# A minibinder on the helical face of Pseudomonas acyl carrier protein

The binder covers a largely helical surface of Pseudomonas acyl carrier protein. Tyrosine, isoleucine, leucine and methionine form a hydrophobic patch there, bordered by acidic side chains and a loop bearing two serines.

Target sequence: MDNEALRNKLNVMIAEQLGISEQEVSRGYGGYGHTLENLGADEYDIISLLMALSGEFGISISDEDAQTLDTPKAIYEYILKQTKG

Starting binder, 93 residues: MSERDRAERDFYIRAIAILAREPDTEKAVRIFARALEELGRLVSNELERERISELADALLELEIAIASGRDASAPADRVRTLVSELVRAIRAQ

The two are predicted to dock like this:
Amino acid sequence: MDNEALRNKLNVMIAEQLGISEQEVSRGYGGYGHTLENLGADEYDIISLLMALSGEFGISISDEDAQTLDTPKAIYEYILKQTKG
Amino acid sequence: MSERDRAERDFYIRAIAILAREPDTEKAVRIFARALEELGRLVSNELERERISELADALLELEIAIASGRDASAPADRVRTLVSELVRAIRAQ
Repeated sequence: MDNEALRNKLNVMIAEQLGISEQEVSRGYGGYGHTLENLGADEYDIISLLMALSGEFGISISDEDAQTLDTPKAIYEYILKQTKG
Repeated sequence: MSERDRAERDFYIRAIAILAREPDTEKAVRIFARALEELGRLVSNELERERISELADALLELEIAIASGRDASAPADRVRTLVSELVRAIRAQ
């Protein structure tokens, strides 16, 4: 899966979990202040999303890493690191 | 157990504790079952594995209740209780 396809798939999954548009998710790559919490996610949403991503991309998530996965950009970069090495 | 395995175990322990708060949809049960499967790969203690098996059985009962359109509150309560017991047992070590 190329980087653009990965980003698009991630955006769909985040949008579906949070009940927001893919355009809103895309703006979450813009820098500081674009946290999942600011996009409307609560703790349950974040855990559900991370578990869905774990299943979709076949990755395991450490608790230490999960604490850094607070924006769409951070999640995208993490998946890239875990799947493409 | 490696440091990475322990860190992954800690994540899945936290995940099941949070997912147990609202376990009563088909999506929630499926996500929960995956978290429990991953946790099961990361524990070697026989008692912990037994507790995980018991929780898996409770999740199956919950799934059946949801799929049958029956009241899922009692199976959901059993799942929450077993999760609390498992999390406490793992963290006490």

The binder meets this surface with its first two helices. Each variant is compared with the parent, the best design up to that point. All structures and outcomes described here are computational predictions of the interface, not measurements.

## p.Ala7Pro

Binder Ala7, in helix 1, rests against target Ser62 and shares a backbone hydrogen bond with target Asp63. The predicted effect of p.Ala7Pro is to weaken binding, so the parent stays. The hydrogen bond survives, but the packing does not. A rigid ring may fit poorly where two backbones meet.

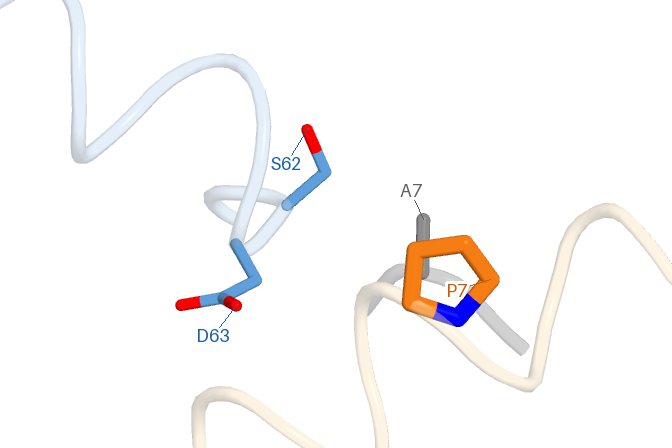
The p.Ala7Pro site with target Ser62 and Asp63, showing the old side chain in gray, the new in orange and target residues in blue. Dashes in these pictures mark polar contacts in a single prediction; only those that persist from model to model count as bonds in the text.

## p.Arg14Leu

Binder Arg14, in helix 1, forms a salt bridge with target Asp63. With p.Arg14Leu present, the binder's hold is expected to loosen greatly, and the mutation is discarded. No reliable binding pose emerges, plausibly because leucine cannot pair with the carboxylate.

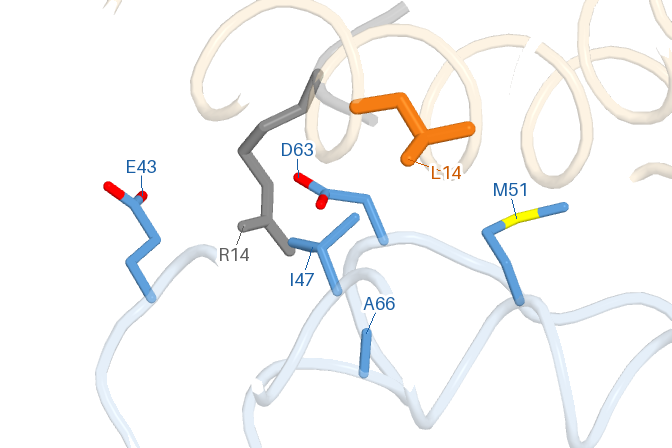
The p.Arg14Leu variant laid onto the parent's pose, near target Glu43, Ile47 and Asp63.

## p.Asp10Lys + p.Leu19Tyr

In binder helix 1, Asp10 grazes target Asp63, while Leu19 packs against target Tyr44 and Ile47. Modeling suggests that with p.Asp10Lys + p.Leu19Tyr the binder loses much of its affinity, and neither mutation is kept. Its placement becomes uncertain. Tyrosine may crowd the hydrophobic patch, but either change could be responsible.

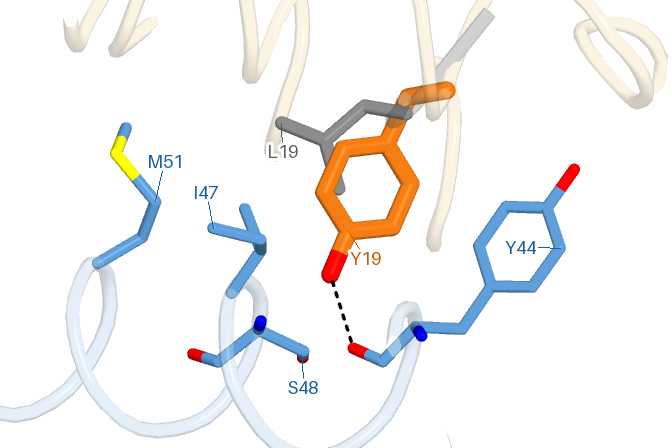
The p.Leu19Tyr site with target Tyr44, Ile47, Ser48 and Met51.

## p.Ala7Ile + p.Phe11Tyr

Binder Ala7 adjoins target Ser62 and Asp63. One turn along, Phe11 nestles among target Leu50, Met51, Ile61, Ser62, Asp63 and Ala66. The modeled p.Ala7Ile + p.Phe11Tyr complex is far less tight than the parent's and is set aside. Ile7 lacks the backbone hydrogen bond, and Tyr11 retains only target Leu50 and Ala66. Added bulk, a buried hydroxyl or both may spoil the fit.

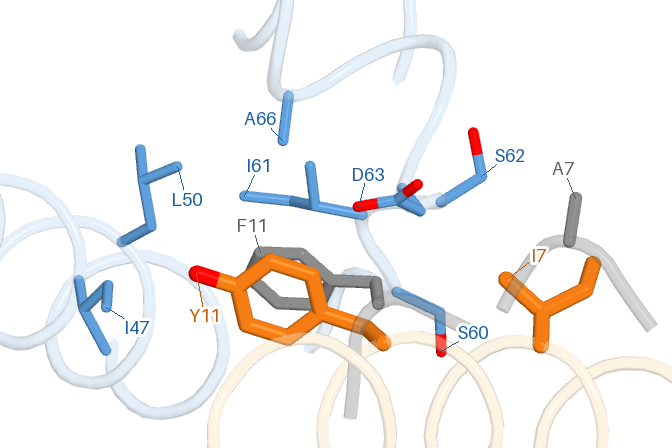
The p.Ala7Ile + p.Phe11Tyr sites with target Leu50, Ser62, Asp63 and Ala66.

## p.Tyr12Val

Binder Tyr12, in helix 1, lies against target Met51. The p.Tyr12Val variant shows better predicted binding and becomes the parent. Val12 makes no lasting target contact, but Phe11 now reaches target Ile47, Ile31 moves from target Met51 to Ala52, and Glu38 hydrogen-bonds to target Ser60. Removing the large ring may let its neighbors settle more favorably.

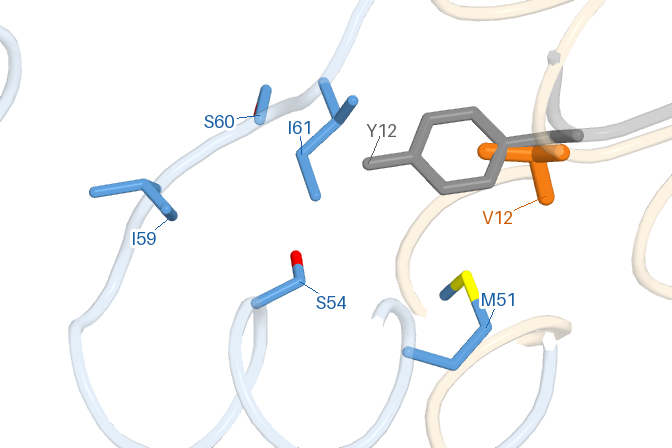
The p.Tyr12Val site with target Met51, Ser54 and Ser60.

## p.Ala35Val

Binder Ala35, in helix 2, also touches target Met51. The p.Ala35Val variant is one to drop, with far worse predicted binding. Valine only brushes the target, the pose shifts, and Arg4 and Ala7 lose polar contacts. There is probably too little room for a branched side chain.

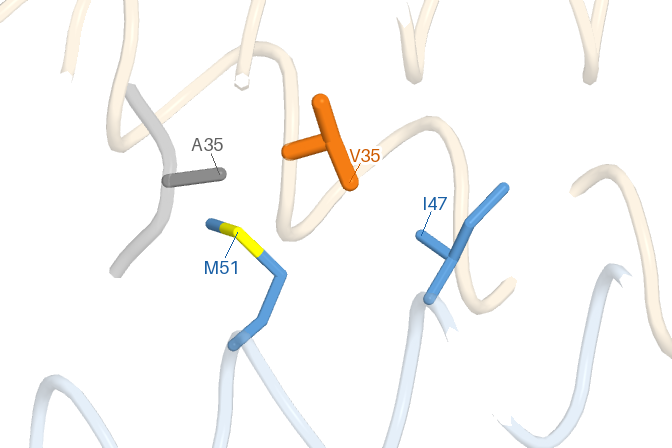
The p.Ala35Val site with target Ile47 and Met51.

## p.Glu8Gln + p.Glu38Asn

Binder Glu8 lies against target Ser60 and Ser62, and Glu38, in helix 2, hydrogen-bonds to that same Ser60. The computed effect of p.Glu8Gln + p.Glu38Asn is to weaken binding sharply, so the parent stands. In a shifted pose, Gln8 hydrogen-bonds to target Ser54 and the Ile61 backbone, while Asn38 loses its partner. The new bonds apparently cannot offset losses that extend to Arg4 and Ala7.

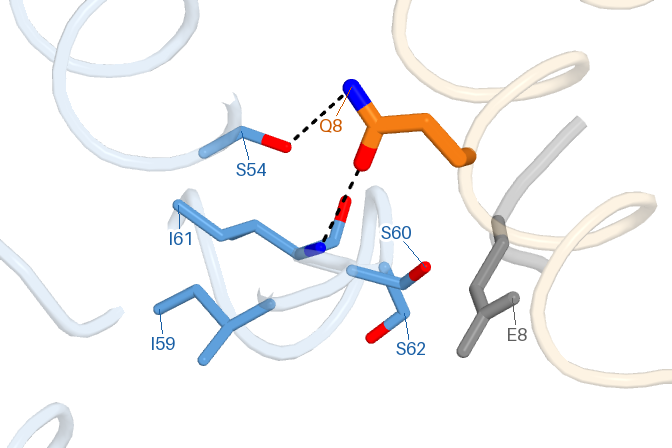
The p.Glu8Gln site with target Ser54, Ser60, Ile61 and Ser62.

## p.Arg4Ala

Binder Arg4, early in helix 1, forms a salt bridge with target Asp65 and hydrogen-bonds to target Ser62 and the Ser60 backbone. With p.Arg4Ala present, the hold is predicted to loosen greatly, and arginine stays. Alanine scarcely reaches the target, suggesting that this site needs arginine's length and charged tip.

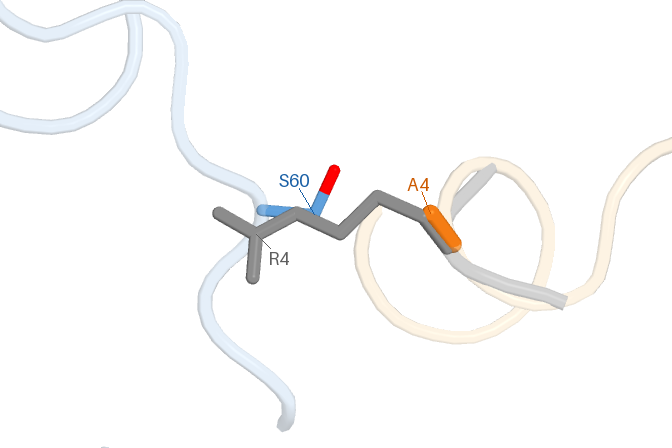
The p.Arg4Ala site with target Ser60, the parent laid onto the new pose.

## p.Glu8Trp + p.Phe11Val

Binder Glu8 touches the target's loop serines, while Phe11 spans the patch from target Ile47 to Ala66. Modeling suggests a large loss of affinity upon p.Glu8Trp + p.Phe11Val, which is rejected. No dependable pose is found. Valine may leave a cavity and tryptophan may crowd the loop, though their effects cannot be separated.

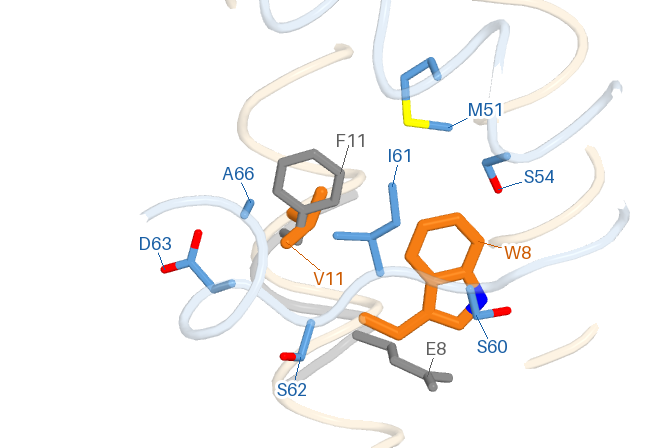
The p.Glu8Trp + p.Phe11Val variant laid onto the parent's pose, near target Met51, Ser60 and Ser62.

## p.Arg34Glu

Binder Arg34, in helix 2, only skims target Ala52 in this parent. The p.Arg34Glu complex is predicted to be far less tight and is not retained. Glu34 brushes target Ser48 and Met51, the pose shifts, and Arg4 loses its salt bridge. A negative charge may be unwelcome near so acidic a target.

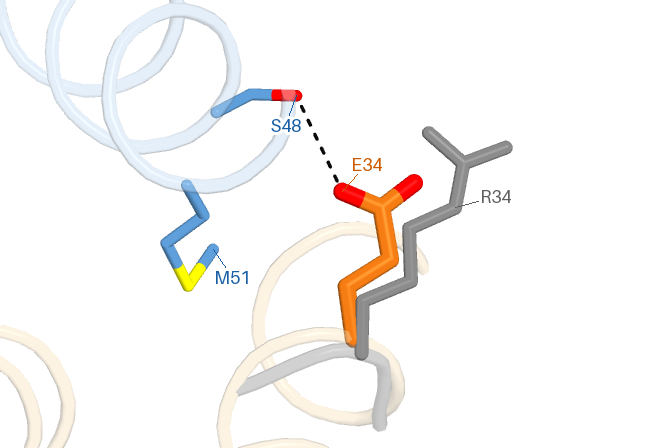
The p.Arg34Glu site with target Ser48 and Met51, the parent laid onto the new pose.

## p.Arg14Met

Binder Arg14 still pairs with target Asp63. The p.Arg14Met variant shows much poorer computed binding and is discarded. Methionine touches the aspartate without forming a salt bridge, and Arg4 and Ala7 lose polar contacts. Together with the leucine result, this suggests that hydrophobic contact cannot replace the charge.

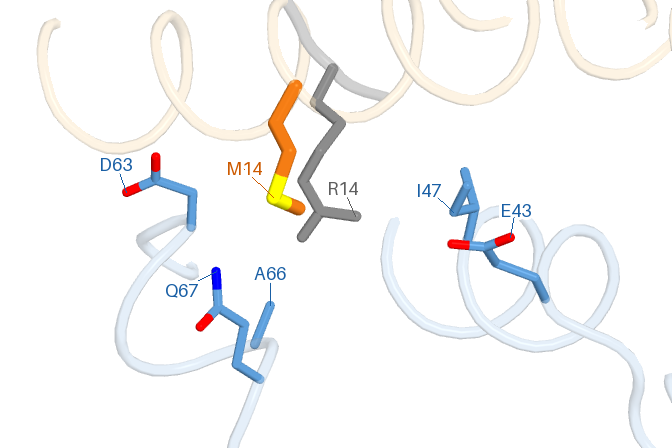
The p.Arg14Met site with target Glu43, Ile47 and Asp63.

## p.Ala7Gly + p.Ala67Lys

Binder Ala7 contacts target Ser62 and Asp63, whereas Ala67, in helix 3, has no stable target contact. The p.Ala7Gly + p.Ala67Lys variant is one to keep: it is predicted to bind better and becomes the parent. Gly7 retains the backbone hydrogen bond without the serine packing, and Lys67 stays clear of the target. Glycine may ease the backbone approach, or lysine may add long-range attraction; neither is tested alone.

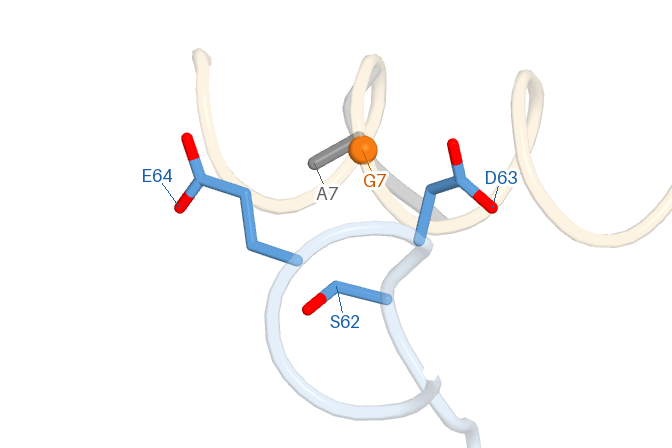
The p.Ala7Gly site with target Ser62, Asp63 and Glu64.

## p.Arg4Leu

Binder Arg4 now engages target Asp65, Tyr78 and the Ser60 backbone. What p.Arg4Leu does to predicted binding is weaken it, so arginine remains. Leucine finds no steady contact. Like alanine, it lacks the polar groups this site appears to need.

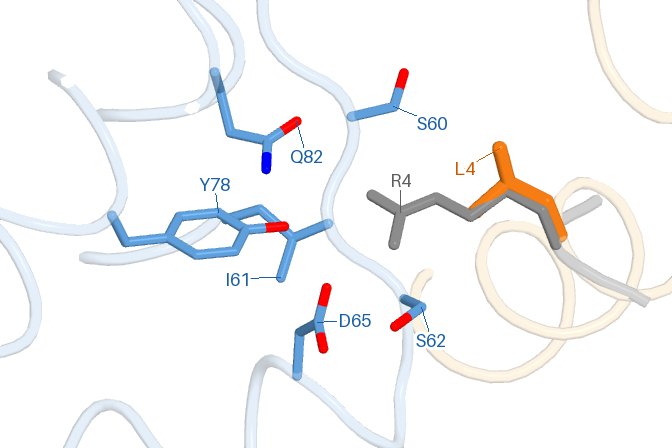
The p.Arg4Leu site with target Ser60, Asp65 and Tyr78.

## p.Arg34Glu in the Gly7 + Lys67 parent

Here binder Arg34 hydrogen-bonds to the side chain and backbone of target Ser54 and rests on target Gly55. With p.Arg34Glu present, the hold is expected to loosen, and the mutation is again left out. Glutamate merely grazes target Met51 and Ala52. Lost hydrogen bonds and reversed charge probably both contribute.

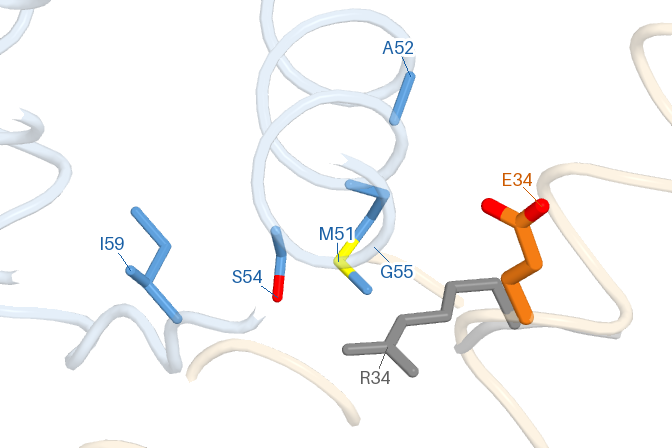
The p.Arg34Glu site with target Met51, Ala52, Ser54 and Gly55.

## p.Glu38Asn

Binder Glu38 hydrogen-bonds to target Ser60. Modeling suggests that p.Glu38Asn alone costs a great deal of affinity, so glutamate stays. Asn38 makes only glancing contact with target Met51 and Ser54, and Glu8 takes up a hydrogen bond to target Ser60. Asparagine seems too short to reach the loop, which may also help explain the earlier double mutation.

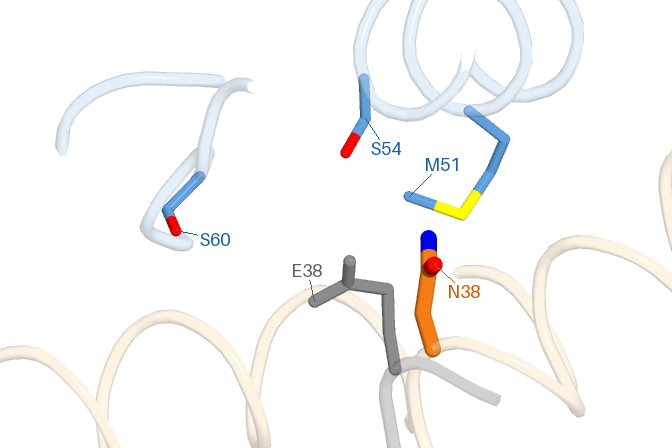
The p.Glu38Asn site with target Met51, Ser54 and Ser60.

## p.Glu46Arg

Binder Glu46, in helix 3, has no persistent target contact. The modeled p.Glu46Arg complex is about as tight as that of the parent, which is retained. Arginine finds no partner either, so added positive charge does not appear to help everywhere.

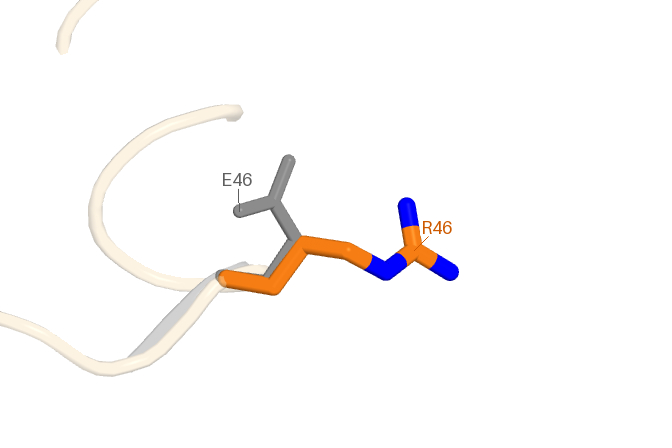
The p.Glu46Arg site, with no target residue near enough to draw.

## p.Ala28Leu

Binder Ala28, in helix 2, lightly touches target Tyr44. The p.Ala28Leu variant shows better predicted binding and becomes the parent. Leu28 has no steady target contact, so its own contacts do not explain the gain. Elsewhere, Arg14 replaces Arg21 in pairing with target Glu43, Arg21 packs against target Tyr44, and Leu19 reaches target Met51, while some packing on target Ile47 is lost. Leucine may act indirectly by adjusting the binder's helices.

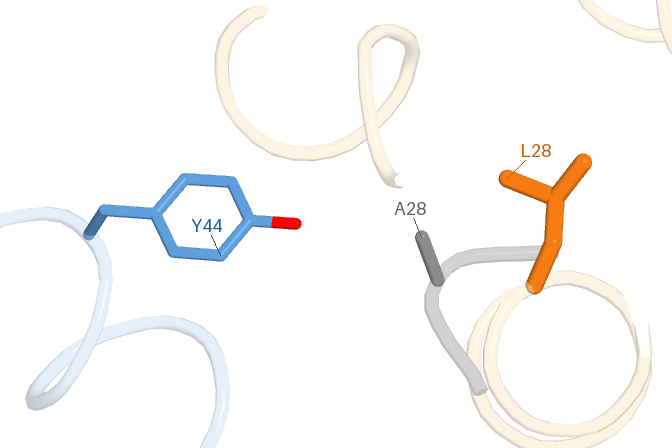
The p.Ala28Leu site with target Tyr44.

## p.Arg34Ser

Binder Arg34 now lies across target Met51, Ser54 and Gly55, hydrogen-bonding to target Ser54 and the Ile59 backbone. The p.Arg34Ser variant is one to drop, with worse predicted binding. Serine hardly reaches target Met51 and Gly55. Since it adds no negative charge, repulsion alone is unlikely to explain the preference for arginine.

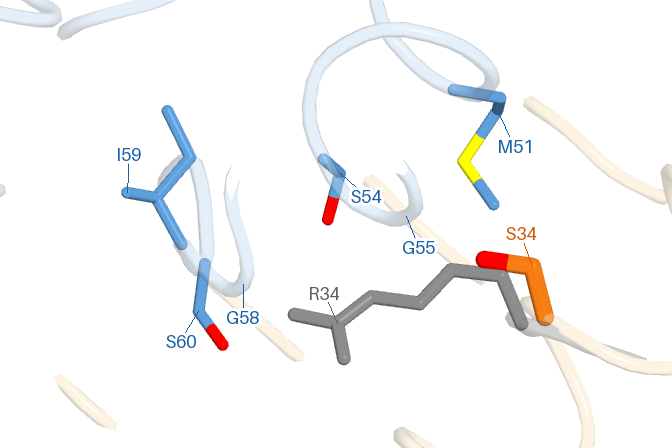
The p.Arg34Ser site with target Met51, Ser54, Gly55 and Ile59.

## The resulting design

The best design carries p.Ala7Gly + p.Tyr12Val + p.Ala28Leu + p.Ala67Lys. It is predicted to bind far better than the starting binder, with a confidently modeled interface.

Final sequence: MSERDRGERDFVIRAIAILAREPDTEKLVRIFARALEELGRLVSNELERERISELADALLELEIAIKSGRDASAPADRVRTLVSELVRAIRAQ

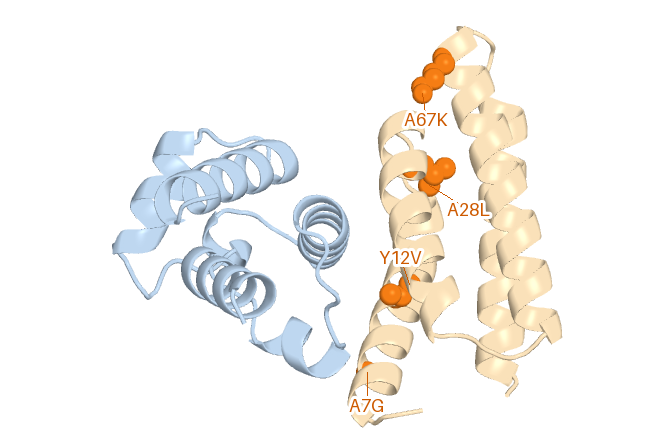
The final complex, with the target pale blue, the binder pale orange and side chains that differ from the start as orange spheres.

## What this target wants from a binder

The predictions favor a hydrophobic center held by long polar side chains. Binder Phe11 sits among target Leu50, Met51, Ile61 and Ala66, while Ala15, Ile18, Leu19 and Ile31 extend the cover between target Tyr44 and Met51. Around them, Arg4 pairs with target Asp65, Arg14 with target Glu43 and Asp63, Arg34 with target Ser54 and the Ile59 backbone, and Glu38 with target Ser60. Every replacement tried at these four polar positions lowers predicted affinity.

Close approaches favor small residues: glycine or alanine at binder position 7 and alanine at 35. Valine is preferred to tyrosine at 12, and leucine to alanine at 28, apparently through their effects on neighbors. The predictions disfavor shortening or neutralizing the polar anchors, placing an acid at 34, and crowding positions 7 and 35. They also support keeping Phe11 and Leu19, though less firmly, because those are changed only alongside other mutations.